Shaping a nanobody against DNA ligase-1

The starting design is a nanobody (VHH) of 118 residues that rests mainly through its CDR1 and CDR3 loops on DNA ligase-1 from Bacillales. All structures and changes in binding described here come from computation, not experiment.

Target, possibly one domain of the protein: MFVKPMLMTEHAQPFDDDNYIFEPLIDGHRLQLSFIHSKPKLYTKHCNDVTRQYPELHNVPLREPADVLLDGEVAYVNPDSGVFDYRVLQERYRIKKEPTIREAKRTNPIIFFVFDLLYYNGLDMRKQPLLERKRLLNMVLEDNAYFKKMQYVEREGSALFDLVKSSELEGVACKRKDSIYMEGKQEDWMQVLNREYKHLAM

Starting design: QVQLQESGGGLVQAGGSLRLSCAASGTLFILLAFGWYRQAPGKERELVAGITSSGSTNYADSVKSRFTISRDNAKNTVYLQMNSLKPEDTAVYYCAAGLRILLRYNYWGQGTQVTVSS

Here is the predicted structure of the unmutated complex.
Amino acid sequence: MFVKPMLMTEHAQPFDDDNYIFEPLIDGHRLQLSFIHSKPKLYTKHCNDVTRQYPELHNVPLREPADVLLDGEVAYVNPDSGVFDYRVLQERYRIKKEPTIREAKRTNPIIFFVFDLLYYNGLDMRKQPLLERKRLLNMVLEDNAYFKKMQYVEREGSALFDLVKSSELEGVACKRKDSIYMEGKQEDWMQVLNREYKHLAM
Amino acid sequence: QVQLQESGGGLVQAGGSLRLSCAASGTLFILLAFGWYRQAPGKERELVAGITSSGSTNYADSVKSRFTISRDNAKNTVYLQMNSLKPEDTAVYYCAAGLRILLRYNYWGQGTQVTVSS
Repeated sequence: MFVKPMLMTEHAQPFDDDNYIFEPLIDGHRLQLSFIHSKPKLYTKHCNDVTRQYPELHNVPLREPADVLLDGEVAYVNPDSGVFDYRVLQERYRIKKEPTIREAKRTNPIIFFVFDLLYYNGLDMRKQPLLERKRLLNMVLEDNAYFKKMQYVEREGSALFDLVKSSELEGVACKRKDSIYMEGKQEDWMQVLNREYKHLAM
Repeated sequence: QVQLQESGGGLVQAGGSLRLSCAASGTLFILLAFGWYRQAPGKERELVAGITSSGSTNYADSVKSRFTISRDNAKNTVYLQMNSLKPEDTAVYYCAAGLRILLRYNYWGQGTQVTVSS
């Protein structure tokens, strides 16, 4: 199962607003994980099947068996420096042969940072408000070495942006609490970029 | 900015106990993971105990079962309860913090001295 992703518009400055939640941006690529009848399928935002490239994501850590469509960002974090390295992530994406994929998992494991739940046990969650989707996501998915639910704060976007800057992260996602999930760029989801962030792929 | 202030260090006899505190100022304490590190003279700084934002803990083998890390989100404070102290626990103890999505700590306290006499 794949749906066209909701995308963020740009916003110039951090802000505080009770109608929003705020999340750190992850320097990786967008990923949807479909887990239906215990069958994992992984898709880029362009619907490219990357299921074979990320075997560490095939065992979804659900509290109980369920059918889900998860939305998030996959990334590589260097274990020595703690820095996101998009070049290593790109290498994982390009590897197609099974022995090489298995070795790359061992040497360069990725993390899926999950921020949304779009489908749950026959229910299309996209028409539900974002906070309701977040509540259900927290109830059904557990964190492990490869799956981490994205933490967020309500209202305090400026404080999160300051923390993001001092942590040398890419920026902040600003999402309306009541937003429904719709394809393409939507004004309900915005990003505020840290202009001092250095992309290693450059 | 996150600022960290350690307290509760001092001189204690072997077999004794101390409780270290780390007060965090700034916002968003609930998003942070914390660690206690120690550094003895002439040695590298080592992780002693860690606690995630959700409260999961980990310990160095040398302190397992003797030390307990905890957090109080209402008081923005992290604790290290140190029991059955040994002379080899003598070090400067540092509180560290960072966002869970990073594999590193990027905020550090000034440290508090713990001295265990025999």

Residues are numbered sequentially along each chain, not by an antibody scheme. In CDR1, binder L28 lies against target V153, E156 and the helix residues A159, L160 and L163, while binder L31 meets target Q151 and V153. In CDR2, binder S53 hydrogen-bonds to target Q151. In CDR3, binder I101 sits in a hydrophobic cluster of target P24, I26, F113 and L169, and binder R100 forms a salt bridge with target D143. Binder N106 and Y107 hydrogen-bond to the end of the target helix.

Each mutant is made from, and compared with, the working design, meaning the best one so far.

What happens with L28V, in CDR1?

Prediction: The edit is predicted to be harmless, with no clear gain, and is not kept. The shorter valine lets go of target A159 and L163 but holds V153, E156 and L160. Binder I30 and L31 pick up contacts with target V153 and L160, respectively, which may compensate.

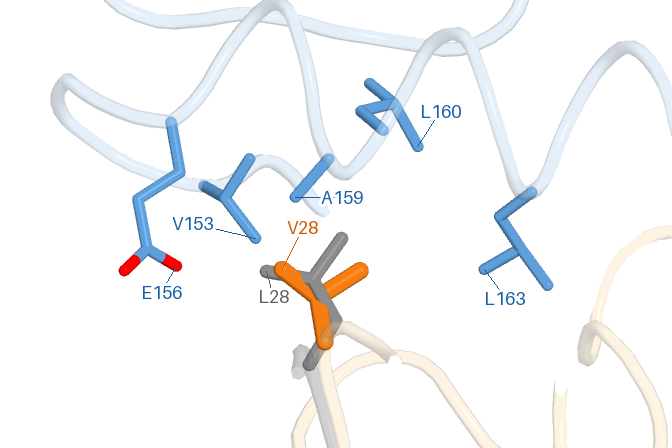
L28V beside target V153, E156, A159, L160 and L163, with the old side chain in gray, the new one in orange and target residues in blue. In every panel, a dashed line is a polar contact in that particular model; some don't hold up in repeat predictions, and the text doesn't count them.

How does L28V + L32F + I101L fare?

Prediction: This mutant is computed to be unfavorable and is dropped. Binder V28 leaves target E156, binder F32 leans more fully on target L163, and binder L101 adds target F84 to its cluster. Elsewhere, binder L102 loses target L169. Packing is both gained and lost, and no single edit can be blamed.

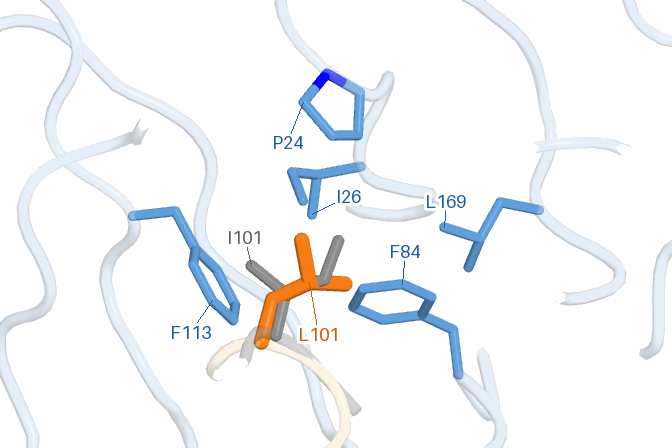
I101L among target P24, I26, F84, F113 and L169.

What does L31M + I101S + L103Y do?

Prediction: The combination is expected to hurt, so the working design stands. Binder M31 reaches additional target residues P24, Y152 and L160, while binder Y103 keeps target V77 but loses P79. Binder S101 gives up the hydrophobic cluster altogether. A small polar side chain there is a plausible cause, though it is not tested alone.

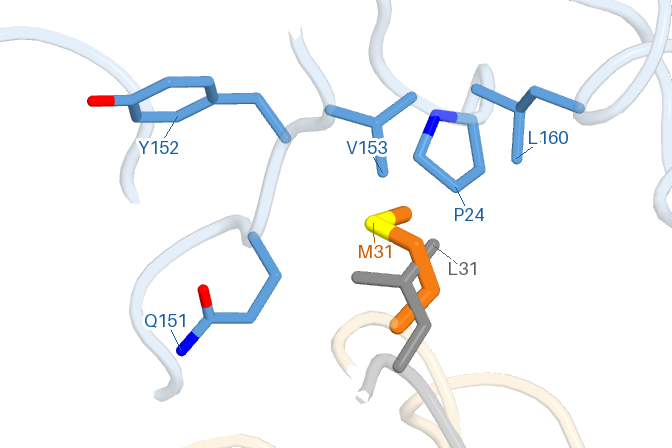
L31M with target P24, Q151, Y152, V153 and L160.

Does L99V, in CDR3, make a difference?

Prediction: It is predicted to diminish binding and is rejected. Valine touches target L163 just as leucine does. Binder N106 loses its hydrogen bond to target S167, but that also happens with the harmless L28V, so the contacts leave this result unexplained.

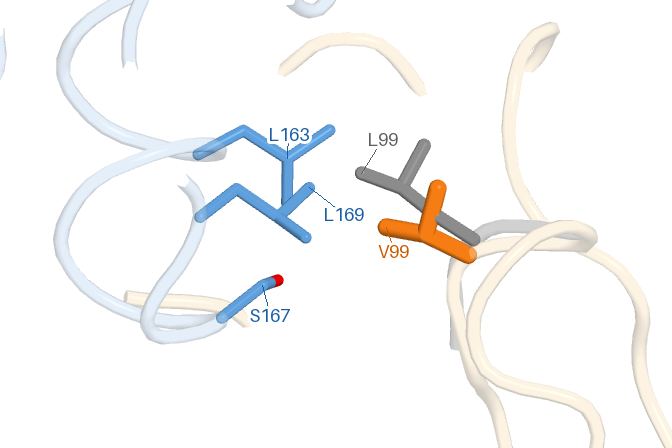
L99V near target L163, S167 and L169.

What about N106S, later in CDR3?

Prediction: Binding is expected to stay about the same, and N106 remains. Asparagine hydrogen-bonds to target S167 and the backbone of S166, whereas serine only grazes S167. These bonds may be worth little because water can satisfy the same groups.

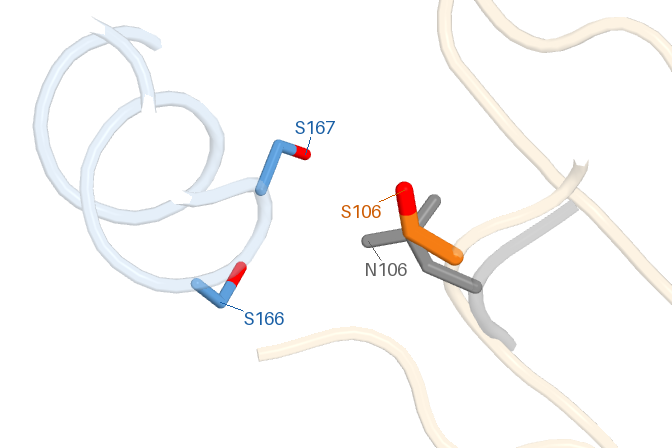
N106S next to target S166 and S167.

How does the interface respond to Y107H?

Prediction: The edit is predicted to boost binding and joins the working design. Tyrosine lies against target L163 and S166 and hydrogen-bonds to the latter, while the smaller histidine only brushes these residues and S167. The contacts do not explain the gain, although a smaller ring might let CDR3 settle more comfortably beside the helix.

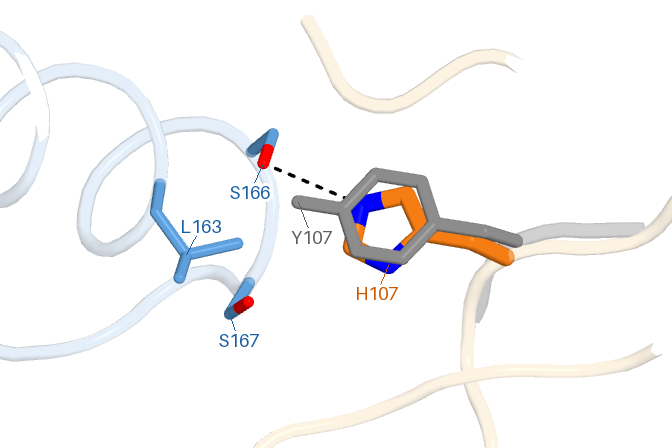
Y107H beside target L163, S166 and S167.

What follows from L99M?

Prediction: It is computed to be neutral and is not adopted. Methionine keeps target L163 and extends to V164 and L169, but binder L28 loses its own contact with target L163. The longer side chain seems to redistribute packing more than improve it.

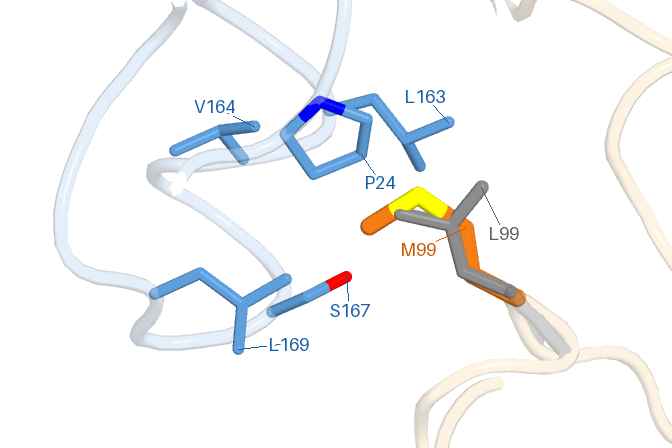
L99M with target P24, L163, V164, S167 and L169.

What is the effect of L102F, in CDR3?

Prediction: This edit is predicted to be harmful, and leucine stays. The ring retains target L169 and adds S167, but neighboring binder I101 loses target I26 and L169. The extra bulk may pry that neighbor partly out of the hydrophobic cluster.

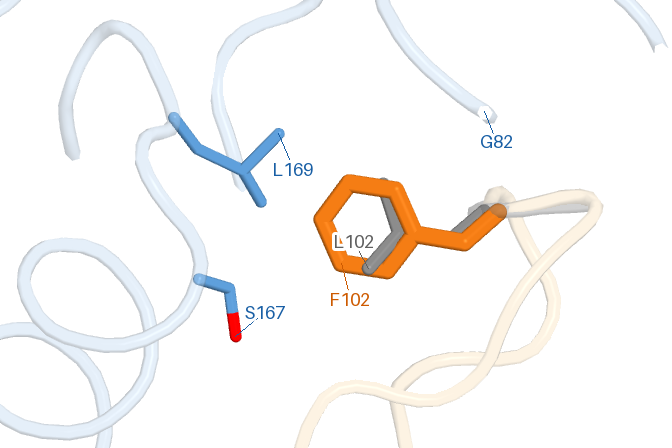
L102F near target G82, S167 and L169.

How does L31G + L32V + L99Y turn out?

Prediction: It is computed to be strongly unfavorable and is discarded. In the working design, the backbone of binder L31 hydrogen-bonds to target Q151, and binder L32 and L99 both rest on target L163. The mutant cannot be placed reliably on the target, so its contacts are unknown. Trimming CDR1 while enlarging position 99 may spoil their joint fit.

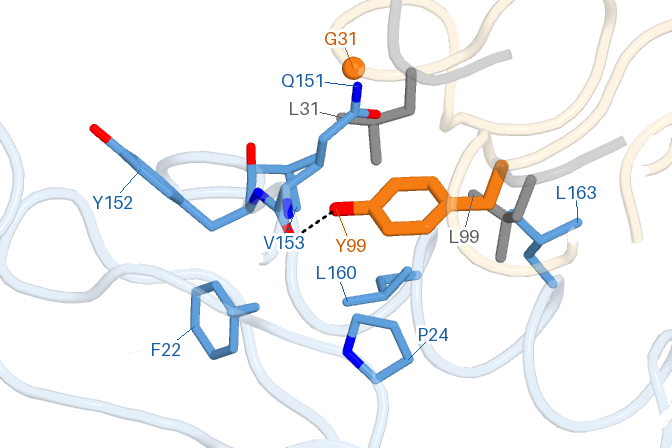
L99Y and L31G with target F22, P24, Q151, Y152, V153, L160 and L163.

Does I30S, in CDR1, change anything?

Prediction: The swap is predicted to be harmless but is not carried forward. Isoleucine has no stable target partner, and serine only skims target Q151. This position appears to lie at the margin of the interface.

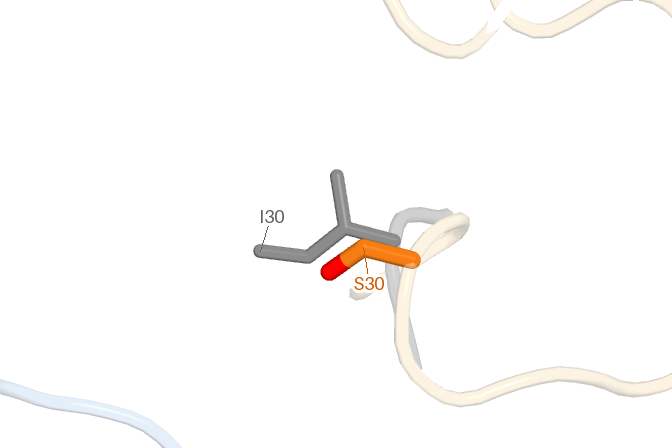
I30S, with no target residue close enough to be drawn.

What happens with R100N?

Prediction: It is expected neither to help nor to hurt, and the working design is unchanged. Arginine pairs with target D143, hydrogen-bonds to the backbone of K149 and lies along Q151, while asparagine makes no lasting contact. The salt bridge may contribute little, or new packing, such as binder L102 against target F84, may offset its loss.

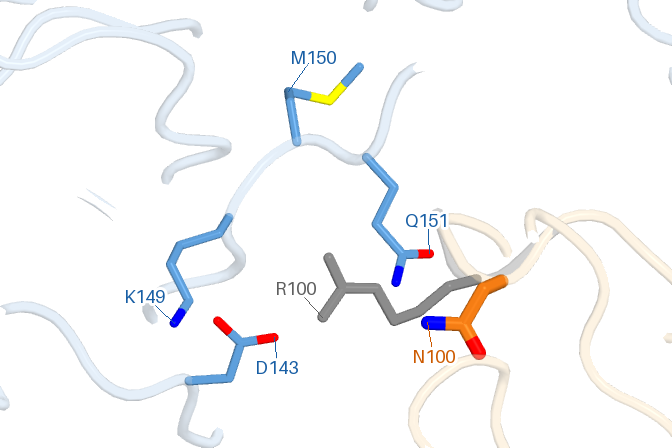
R100N beside target D143, K149, M150 and Q151.

How does S53R, in CDR2, fare?

Prediction: Arginine here is expected to hurt and is not kept. Serine's hydrogen bond to target Q151 gives way to simple packing, and binder L28 loses target L163. A long charged side chain with no acidic partner probably suits this spot poorly.

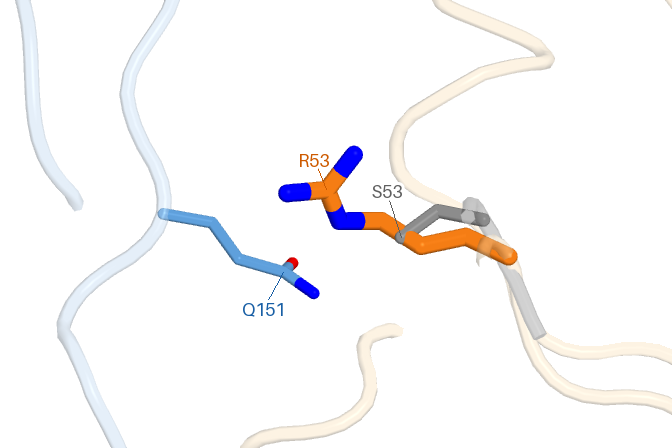
S53R next to target Q151.

What does L32F do on its own?

Prediction: It is predicted to diminish binding, so leucine remains. Either side chain meets target L163. With phenylalanine, some packing is gained elsewhere, but binder S53 and N106 lose their hydrogen bonds to target Q151 and S167. The ring may nudge the loops into a poorer fit without finding a new partner itself.

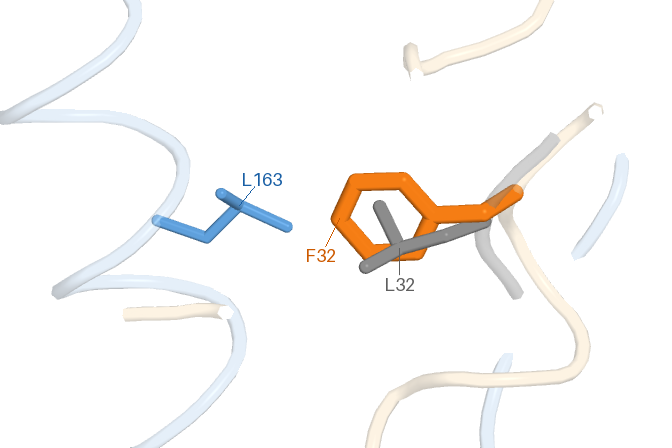
L32F against target L163.

What comes of L28V + L31I + I101M?

Prediction: This mutant is computed to be favorable, and all three edits enter the working design. Binder V28 keeps target V153, A159 and L160 while releasing E156 and L163. Binder I31 preserves the backbone hydrogen bond to target Q151 and now also nestles against Q151, Y152 and V153. Binder M101 holds the hydrophobic cluster and adds target F84, perhaps because its flexible chain adapts well there. Since L28V alone was neutral earlier, the gain may come from the other edits or from the combination.

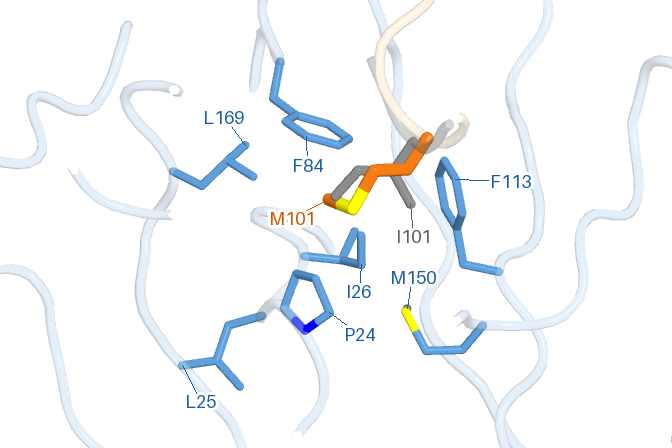
I101M among target P24, I26, F84, F113, M150 and L169.

What is the result of T27D + I30W + L103N?

Prediction: The set is predicted to be very harmful and is dropped. Binder D27 trades a slight touch on target L163 for a salt bridge with K148, but sits close to the like-charged target D143. Binder W30, at a formerly marginal position, now presses on target P24, I26, F113, M150 and Q151, and binder N103 loses leucine's contact with target V77. The whole nanobody shifts, possibly because tryptophan competes for the cluster that binder M101 occupies, though the edits cannot be separated.

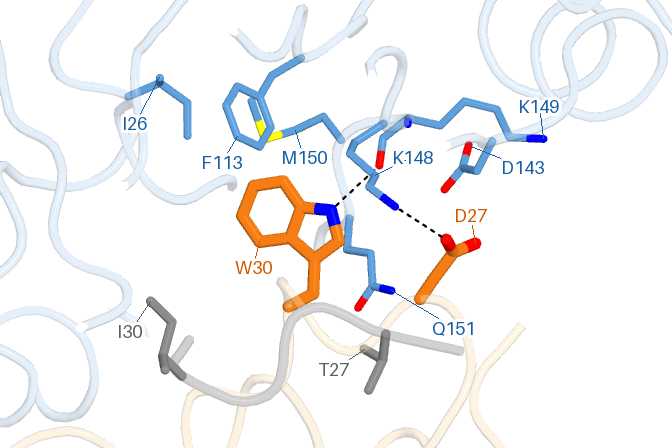
I30W and T27D, with the old binder laid onto the new pose, near target I26, F113, D143, K148, K149, M150 and Q151.

How does R100A compare?

Prediction: Alanine is predicted to be helpful and is carried forward. The salt bridge to target D143 and the hydrogen bond to K149 disappear, as do the bonds from binder I31 and S53 to target Q151. In exchange, binder I31, L99 and M101 gain target L160, L169 and M150, respectively. Removing the charge is unlikely to be the whole reason, since R100N was neutral in an earlier working design. A very small side chain may let the nonpolar neighbors seat more closely.

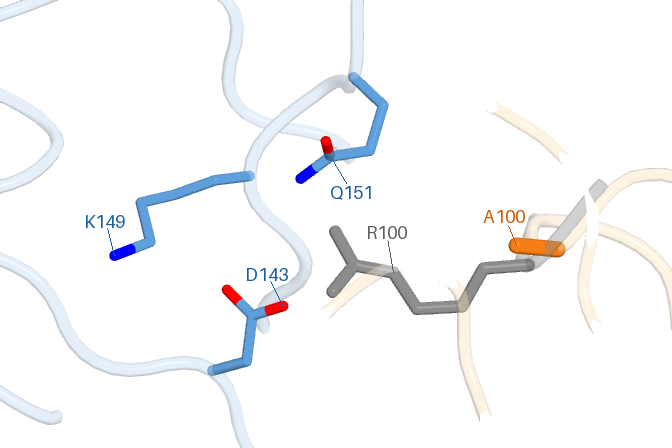
R100A beside target D143, K149 and Q151.

What about I31L + L32V + S53A?

Prediction: Together these are predicted to diminish binding sharply, and none is kept. Binder L31 loses target P24 and L160, binder V32 still meets target L163, and binder A53 has only a glancing contact with target Q151. Binder L99, M101 and L102 also lose target L169, F84 and V83, respectively, suggesting that the loosening spreads to CDR3.

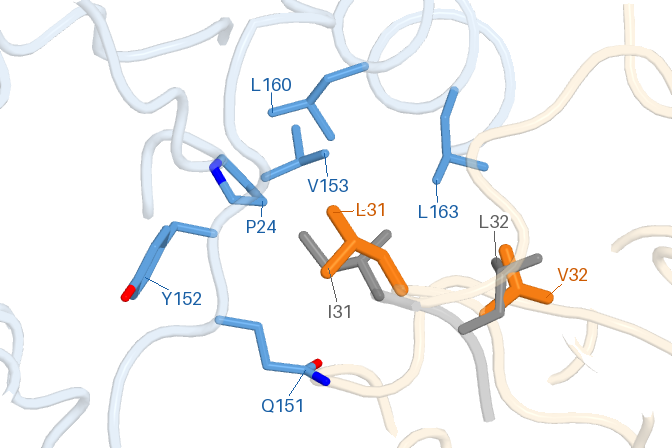
I31L and L32V with target P24, Q151, Y152, V153, L160 and L163.

What does I31L do by itself?

Prediction: It is computed to be neutral, and isoleucine stays. Leucine again loses target P24 and L160 but gains Y152, and binder S53 recovers its hydrogen bond to target Q151. The previous mutant's large drop therefore probably involves L32V, S53A or an interplay among the edits.

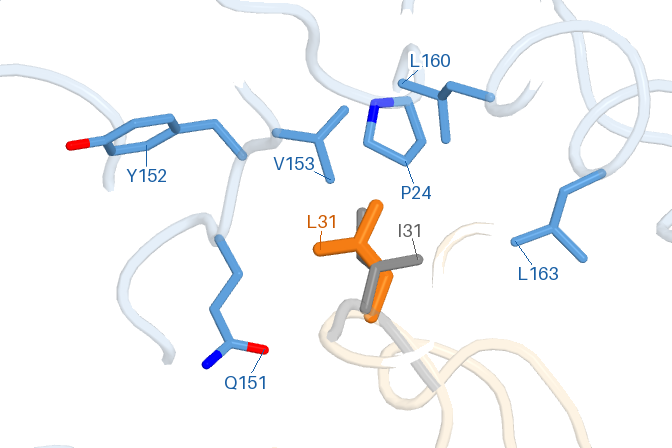
I31L with target P24, Q151, Y152, V153, L160 and L163.

The best design overall carries L28V + L31I + R100A + I101M + Y107H. It is computed to be far more favorable than the start, with a confidently modelled interface.

Final design: QVQLQESGGGLVQAGGSLRLSCAASGTVFIILAFGWYRQAPGKERELVAGITSSGSTNYADSVKSRFTISRDNAKNTVYLQMNSLKPEDTAVYYCAAGLAMLLRYNHWGQGTQVTVSS

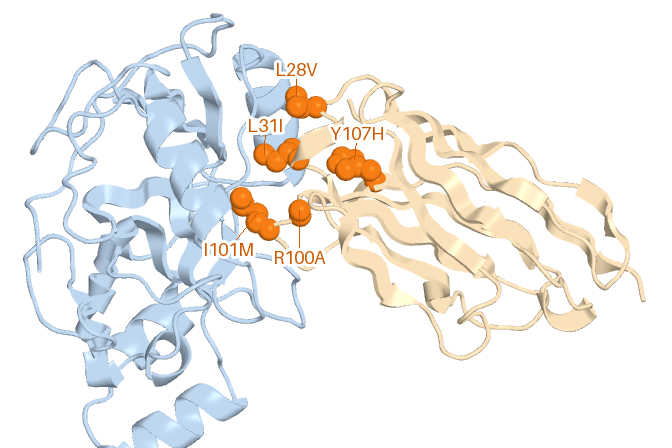
The final complex, with the target in pale blue, the binder in pale orange and the side chains that differ from the start as orange spheres.

For this target, the predictions favor medium-sized nonpolar side chains at the core of the interface. Binder M101 fills the cluster of target P24, I26, F84, F113 and M150. Binder V28 and I31 cover target V153 and L160, and leucine is tolerated at either position. Binder L32 and L99 hold target L163, with methionine an acceptable substitute at 99, while binder L102 and L103 lie along the target loop from V77 to F84.

Around that core, the predictions favor alanine at binder position 100, serine over arginine at 53 and histidine over tyrosine at 107. Polar contacts persist, including a salt bridge from binder R104 to target E168, but those made by the side chains of binder R100 and N106 appear dispensable. The predictions argue against phenylalanine at 32 or 102 and valine at 99. With less certainty, because they appear only in combinations, they also disfavor polar residues at 101 or 103, aspartate at 27, tryptophan at 30, glycine at 31, valine at 32 and tyrosine at 99.